A surface that mixes exposed hydrophobic side chains with hydroxyl groups, backbone atoms and a few charges poses an awkward chemical problem: a binder has to cover the greasy parts without leaving polar groups buried and unpaired. The site considered here, formed largely by strands of a pectate lyase from Aspergillaceae, is such a surface.

The target sequence is: MKPSFITAILSSIIALTSATPVKKQVFNVGLTFYGVDGSSYGETFPADTTLVKIDNPTVVQSIYSNGGGFCTITGVDGSTVVIAGEGNYTVTPAQAQARGSCDNL

The starting design, a helical minibinder of 86 residues, is: SMAARMRRKMRKLRRMYYMVLDLVEESKNLEAKKYMVEPMLRLVRDFRRDNSQGLSEELREEMEEMLEEMEELLEETLEEIEEAMQ

Modelled complex:
Amino acid sequence: MKPSFITAILSSIIALTSATPVKKQVFNVGLTFYGVDGSSYGETFPADTTLVKIDNPTVVQSIYSNGGGFCTITGVDGSTVVIAGEGNYTVTPAQAQARGSCDNL
Amino acid sequence: SMAARMRRKMRKLRRMYYMVLDLVEESKNLEAKKYMVEPMLRLVRDFRRDNSQGLSEELREEMEEMLEEMEELLEETLEEIEEAMQ
């Protein structure tokens, strides 16, 4: 009688998980990176501060945002670009970008 | 609640603000400093514009006090940077 009480707990847990909590939506922030050689590439960042590695050797001179997030983008040589709103942001000095993270309000 | 959500947004903005101030202090390039301060100042102004409705009197006062403090320091910092660049 006593050693079987664990079995009854499992049945109750399954029924309680059917409630639907409101899921947090995570927007993706898209940024366009412009190379000194005239090339460009895109990268997307979840707007939840997740650090995203950028694996692209292009020497970047500027980054375009359409205004969807607040981002910090760090270059291989220590440049830091703060993006907050639509516009072009200069990478000083021009260098490949290594990682970034974005958030929203 | 809506009040709890607003206070969470305000804490996020404050963390972003302090992060930018740290980045500006660490930078050795005046142009780079300017490009950090200008976007942050825009974010503070957009925050006021985007979040000014539906607030209790207490929360509105709390928000305005925070934003005025941020805006004042960022504007002073930008003026100092621009003068140093001349």
């Amino acid at each position: 009688m006593k050693p079987s009480f664990i079995t009854a707990i499992l049945s109750s847990i399954i029924a309680l998980t059917s409630a639907t909590p409101v899921k947090k939506q995570v927007f993706n922030v898209g940024l366009t990176f412009y190379g000194v050689d005239g090339s460009s590439y895109g990268e997307t960042f979840p707007a939840d501060t997740t650090l995203v590695k950028i694996d692209n050797p292009t020497v970047v001179q500027s980054i375009y945002s359409n205004g969807g997030g607040f981002c910090t983008i760090t270059g291989v040589d220590g440049s830091t670009v703060v993006i907050a709103g639509e516009g072009n942001y200069t990478v000083t000095p021009a260098q490949a970008q290594a990682r970034g993270s974005c958030d929203n309000l | 609640s809506m009040a709890a959500r607003m206070r969470r947004k305000m804490r996020k903005l404050r963390r972003m603000y302090y992060m930018v101030l740290d980045l500006v202090e660490e930078s050795k390039n005046l142009e780079a400093k300017k490009y950090m301060v200008e976007p942050m100042l825009r974010l503070v102004r957009d925050f006021r514009r985007d979040n000014s409705q539906g607030l209790s009197e207490e929360l509105r006062e709390e928000m305005e006090e925070m934003l005025e403090e941020m805006e004042e320091l960022l504007e002073e910092t930008l003026e100092e940077i621009e003068e140093a660049m001349q």

All structures here are predicted, and each outcome reflects a score computed from the interface, not a measurement.

At the start, the binder's first helix lays M16, M19 and V20 against target F70, while binder K12 forms a salt bridge with target D103. The second helix covers target V82, A84, Y89 and T90, and both helices touch target L105. Each variant is made from and compared with the current lead, the best design so far.

The first variant, L23Y, is far inferior to the starting design by the score. Binder L23, on the first helix, rests against target T80, whereas the tyrosine version cannot be placed on the target with confidence. The larger, rigid ring may not fit there, but without a reliable pose this remains an inference.

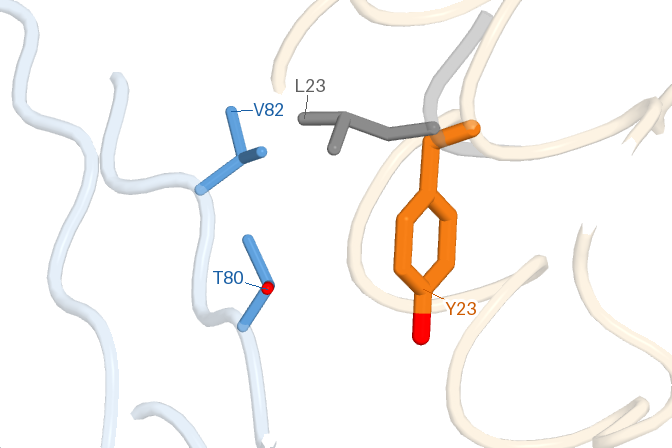
L23Y is overlaid on the earlier design's pose near target T80 and V82, with the old side chain gray, the new one orange and target residues blue. Each close-up shows one of several predicted models, with close polar atoms joined by dashes; some don't hold up in repeat predictions, and the text doesn't count them.

Y35Q, on the second helix, proves far superior by the score. The tyrosine lies against target T90; the glutamine instead contacts target Y89 and hydrogen bonds to the backbone of T90. A flexible amide plausibly suits an exposed strand backbone better than a bulky ring does. This variant becomes the current lead.

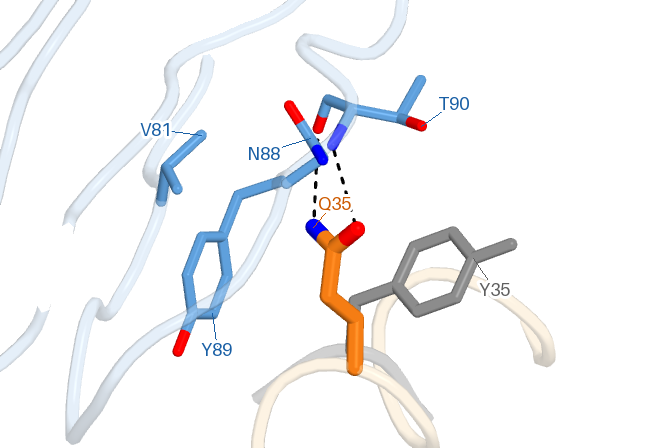
Y35Q is shown with target V81, N88, Y89 and T90.

Combining Q35S with Q53E gives an inferior score. Serine loses the backbone hydrogen bond and the contact with target Y89, and only grazes target V82. Binder residue 53 sits in a loop and has no lasting contact in either form. The likelier cause is therefore that serine, though polar, is too short, but the pair does not isolate it.

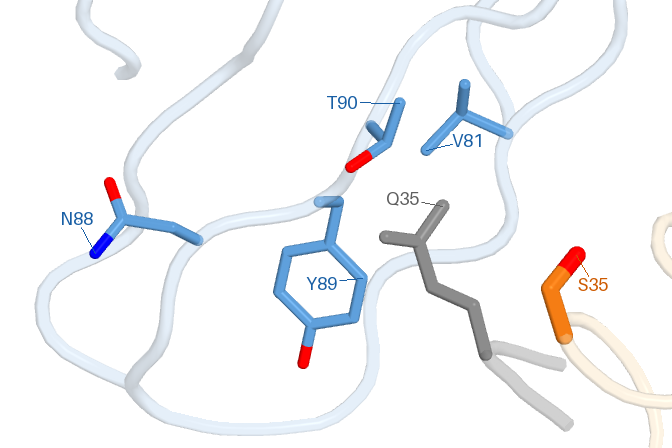
Q35S appears beside target V81, N88, Y89 and T90.

The variant carrying L13M and V20W is far inferior by the score. In the current lead, these first-helix residues touch target L105 and F70 respectively; after the edits, no dependable binding pose emerges. Forcing tryptophan into a space occupied by valine could crowd the interface, although the methionine may share the blame.

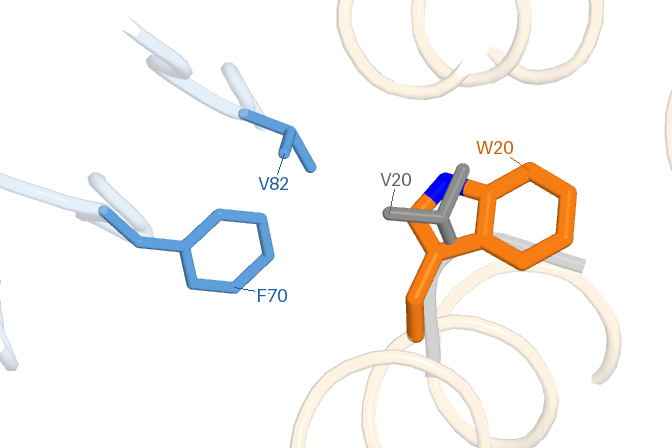
V20W is drawn with target F70 and V82.

R5M leaves the score essentially unchanged. Neither arginine nor methionine at this early position in the first helix keeps contact with the target, so removing the charge appears to matter little. The edit is not carried forward.

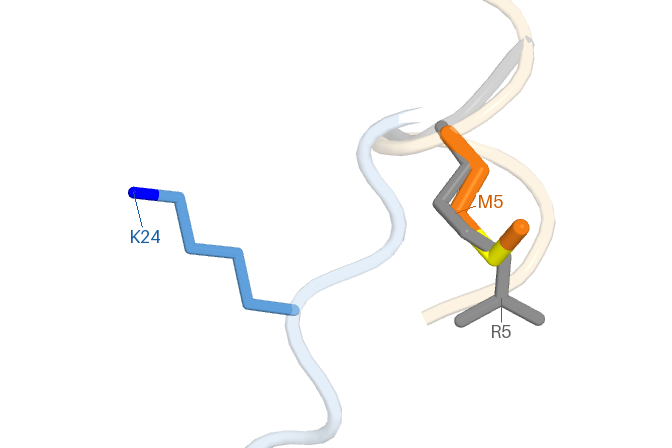
R5M is shown with target K24.

Together, M16F and M19K make a variant that is far superior by the score. On the first helix, M16 touches target F70, D103 and L105, while its replacement F16 lies across target F70, C71, T72 and V82. Binder residue 19 trades packing against target F70 for packing and a hydrogen bond with target T72. The ring seems to cover the hydrophobic strand surface, with lysine offering a polar partner alongside it.

The whole pose also shifts. Binder V20 moves from target F70 to V82, binder M36 reaches target T80, and binder Q35 leaves target Y89 and gains a hydrogen bond to target T92. Binder L13 loses touch with target L105. This comparison cannot divide the credit between the edits, and both enter the current lead.

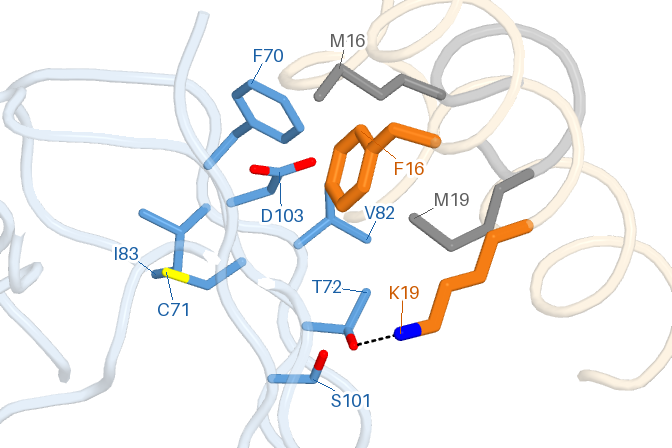
M16F and M19K are shown among target F70, C71, T72, V82, I83, S101 and D103.

With L23V, the score stays about level. Leucine touches target T72 and T80, and the shorter valine keeps only T80. Taken with the earlier tyrosine variant, this suggests that the position tolerates trimming more readily than added bulk. The current lead retains L23.

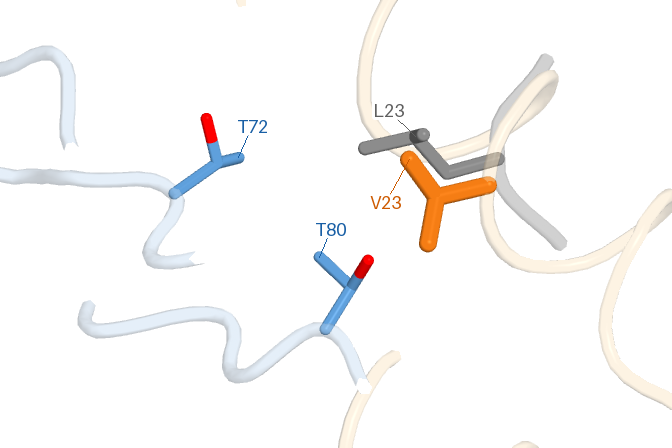
L23V appears next to target T72 and T80.

The reversion F16M is inferior by the score. Methionine keeps target F70 but turns from C71, T72 and V82 toward D103, N104 and L105. Several older contacts return, including binder V20 against target F70, and binder K12 loses packing against target D103 and L105. Because binder K19 stays in place, this variant shows that phenylalanine makes its own contribution to the predicted gain.

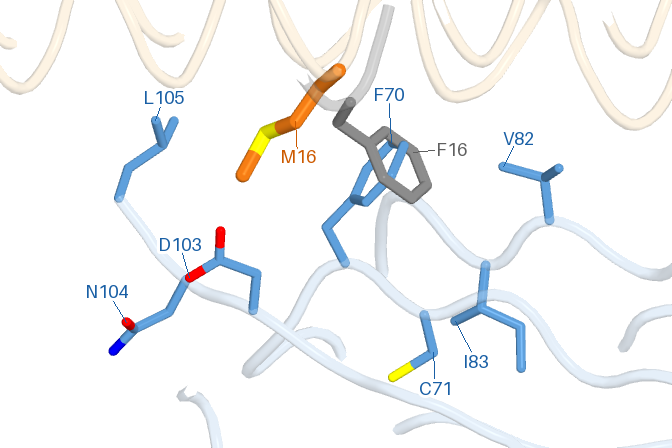
F16M is drawn with target F70, C71, V82, I83, D103, N104 and L105.

F16D, at the same position, comes out far inferior by the score. Of the ring's partners, aspartate retains only target F70, and binder K19 and V20 stop packing against target T72 and V82 respectively. New contacts with target N104 and L105 elsewhere do not compensate. A short carboxylate probably covers this patch poorly, and it is costly to strip of water.

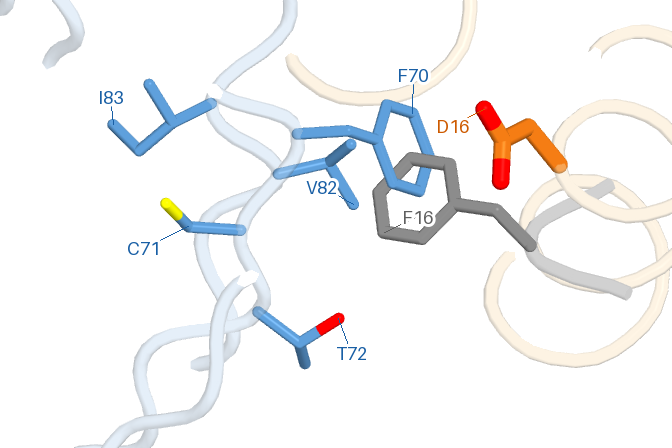
F16D is shown against target F70, C71, T72, V82 and I83.

Pairing F16V with F47R yields a far inferior score. Valine touches target F70 and L105 but misses C71, T72 and V82. On the second helix, R47 keeps the contact that F47 makes with target L105 and adds a hydrogen bond to its backbone. The pose shifts, and the hydrogen bonds from binder K19 to target T72 and from binder Q35 to target T92 disappear. Losing the ring at position 16 is a plausible cause, though the effect of arginine cannot be separated from it.

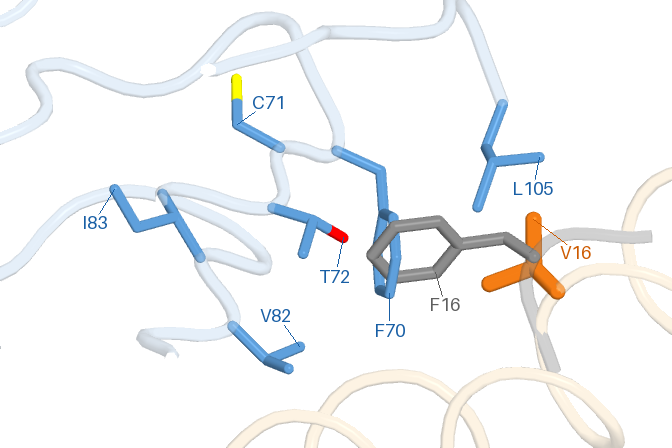
F16V appears with target F70, C71, T72, V82, I83 and L105.

A variant with F16Y and F47Q is far inferior by the score. Tyrosine keeps target F70, C71 and V82, loses T72, and hydrogen bonds to the backbone of C71 and I83. Glutamine still touches target L105, but binder L43 parts from target F70 and binder K12 from target L105. Burying the hydroxyl may cost more than its bonds repay, or glutamine may be a poor partner for leucine. Either way, added hydrogen bonds do not guarantee stronger predicted binding.

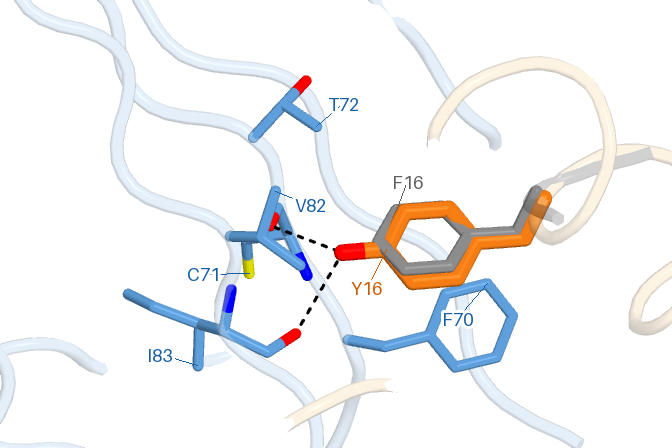
F16Y is drawn beside target F70, C71, T72, V82 and I83.

E26K and D50N together score on a par with the current lead. These positions, on the first and second helices, have no persistent target contact before or after. Binder R8 comes near the like charge of target K24, and binder K12 loses its packing with target L105, at no evident net cost. Neither edit is kept.

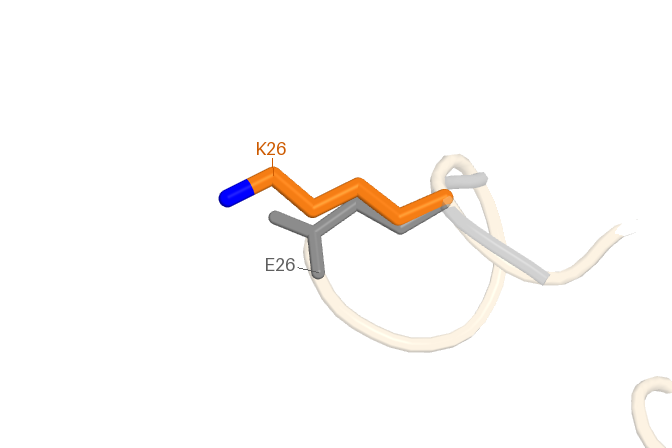
E26K is shown with no target residue close enough to draw.

By the score, K19F is inferior. Phenylalanine still lies against target T72 but cannot supply lysine's hydrogen bond. The pose shifts, separating binder L23 from target T80 and binder K12 from target L105. The threonine hydroxyl seems better served by a flexible hydrogen-bond donor than by a nonpolar ring.

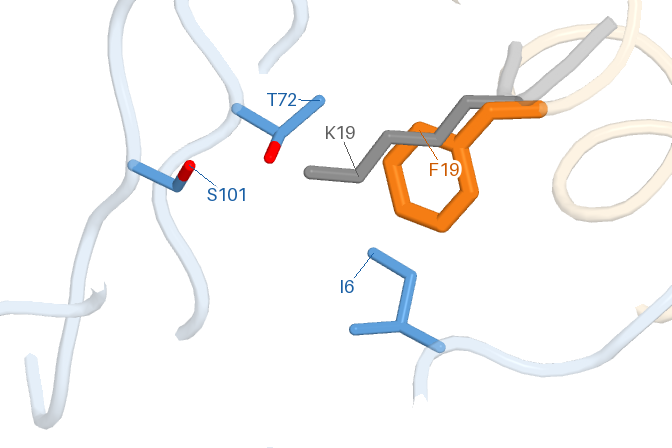
K19F appears with target I6, T72 and S101.

L59M makes no appreciable difference to the score. This position belongs to the third helix, and neither side chain engages the target steadily. The contact between binder K12 and target L105 drops out here too, which suggests that it is dispensable. Leucine stays.

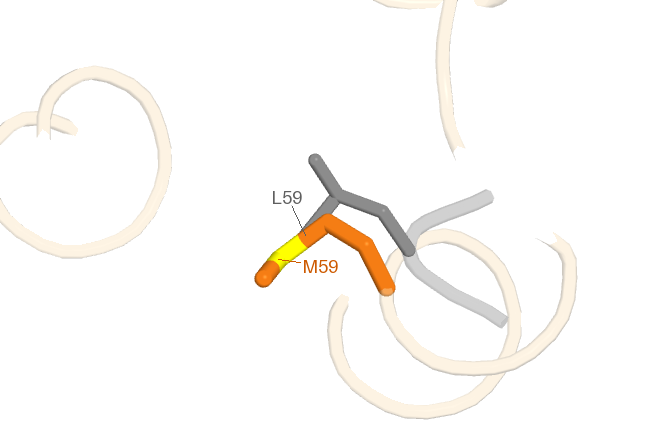
L59M is drawn without target residues, as none lies close enough.

On the second helix, M40F is inferior by the score. Both side chains merely brush target A84, so their direct contacts do not explain the result. Elsewhere, hydrogen bonds from binder Q35 to target T92 and from binder R42 to target Y89 are lost, along with the packing of binder K12 against target L105. The ring might disturb how the helix sits.

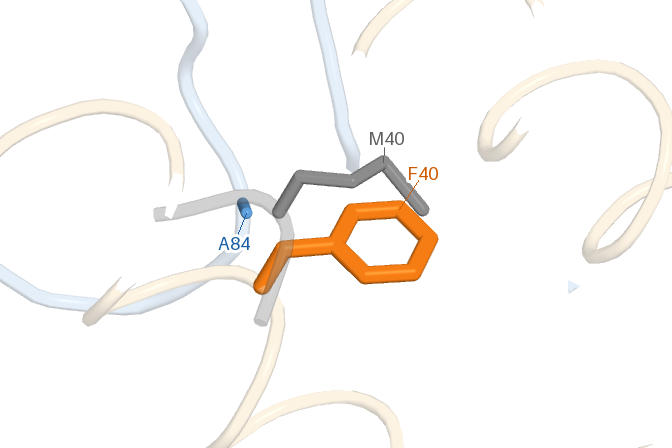
M40F is shown near target A84.

The score for R42S is about the same as for the current lead. Serine gives up the hydrogen bond that this second-helix arginine makes to target Y89, and binder K12 again slips off target L105. The bond apparently adds little, perhaps because water can replace it, so its loss alone is unlikely to explain the M40F result. R42 is retained.

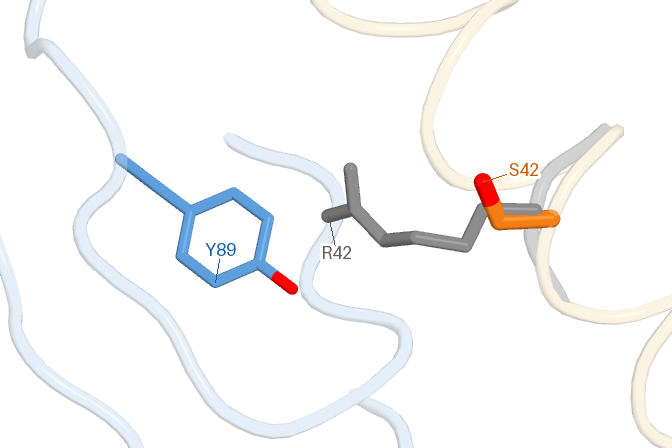
R42S appears beside target Y89.

P39V is superior by the score and is carried forward. Proline, in the second helix, touches target V82 and Y89; valine keeps both and extends to I83 and A84. Binder Q35 exchanges its hydrogen bond to target T92 for one to the backbone of T90, and settles against Y89 and T90. The branched side chain probably fills this hydrophobic stretch more fully, and restoring the backbone NH that proline lacks may also steady the helix.

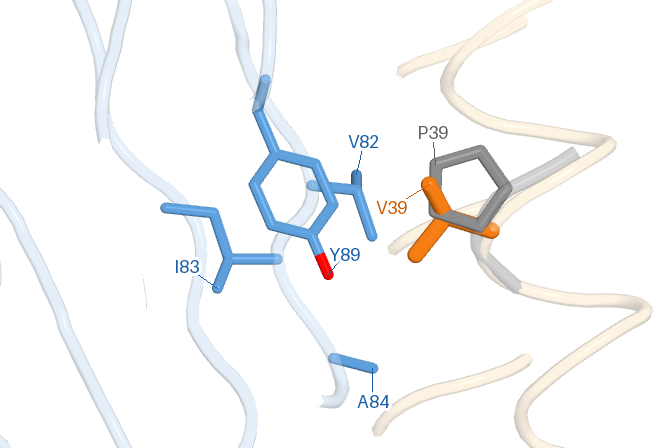
P39V is drawn with target V82, I83, A84 and Y89.

The best design overall carries M16F, M19K, Y35Q and P39V. It is far superior to the start by the score, and its interface is predicted with confidence.

Its sequence is: SMAARMRRKMRKLRRFYYKVLDLVEESKNLEAKKQMVEVMLRLVRDFRRDNSQGLSEELREEMEEMLEEMEELLEETLEEIEEAMQ

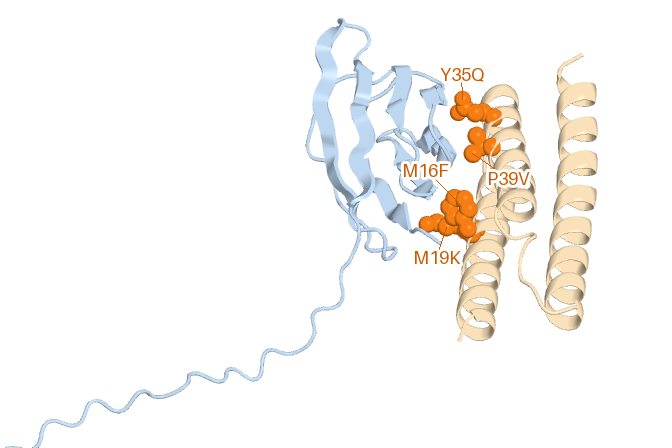
The whole final complex shows the target in pale blue and the binder in pale orange, with side chains that differ from the start as orange spheres.

Against this target, the predictions favor a closely fitted hydrophobic center with long polar side chains at its edges. At the center, they prefer phenylalanine at binder position 16, over target F70, C71, T72 and V82, and valine at position 39, against target V82, I83, A84 and Y89. At the edges, they prefer lysine at binder position 19 to pair with target T72, and glutamine at position 35 to reach the backbone of target T90. Binder V20, L23, M36, L43 and F47 complete the modelled packing, and binder K12 holds the salt bridge with target D103, though most of these are not tested individually.

The predictions disfavor methionine and especially aspartate at binder position 16, and the aromatic rings tried at positions 19, 23, 35 and 40. Valine or tyrosine at 16, tryptophan at 20, serine at 35 and polar replacements at 47 also warrant caution, although each appears only alongside another edit. Edits at positions without steady target contact offer no predicted gain here.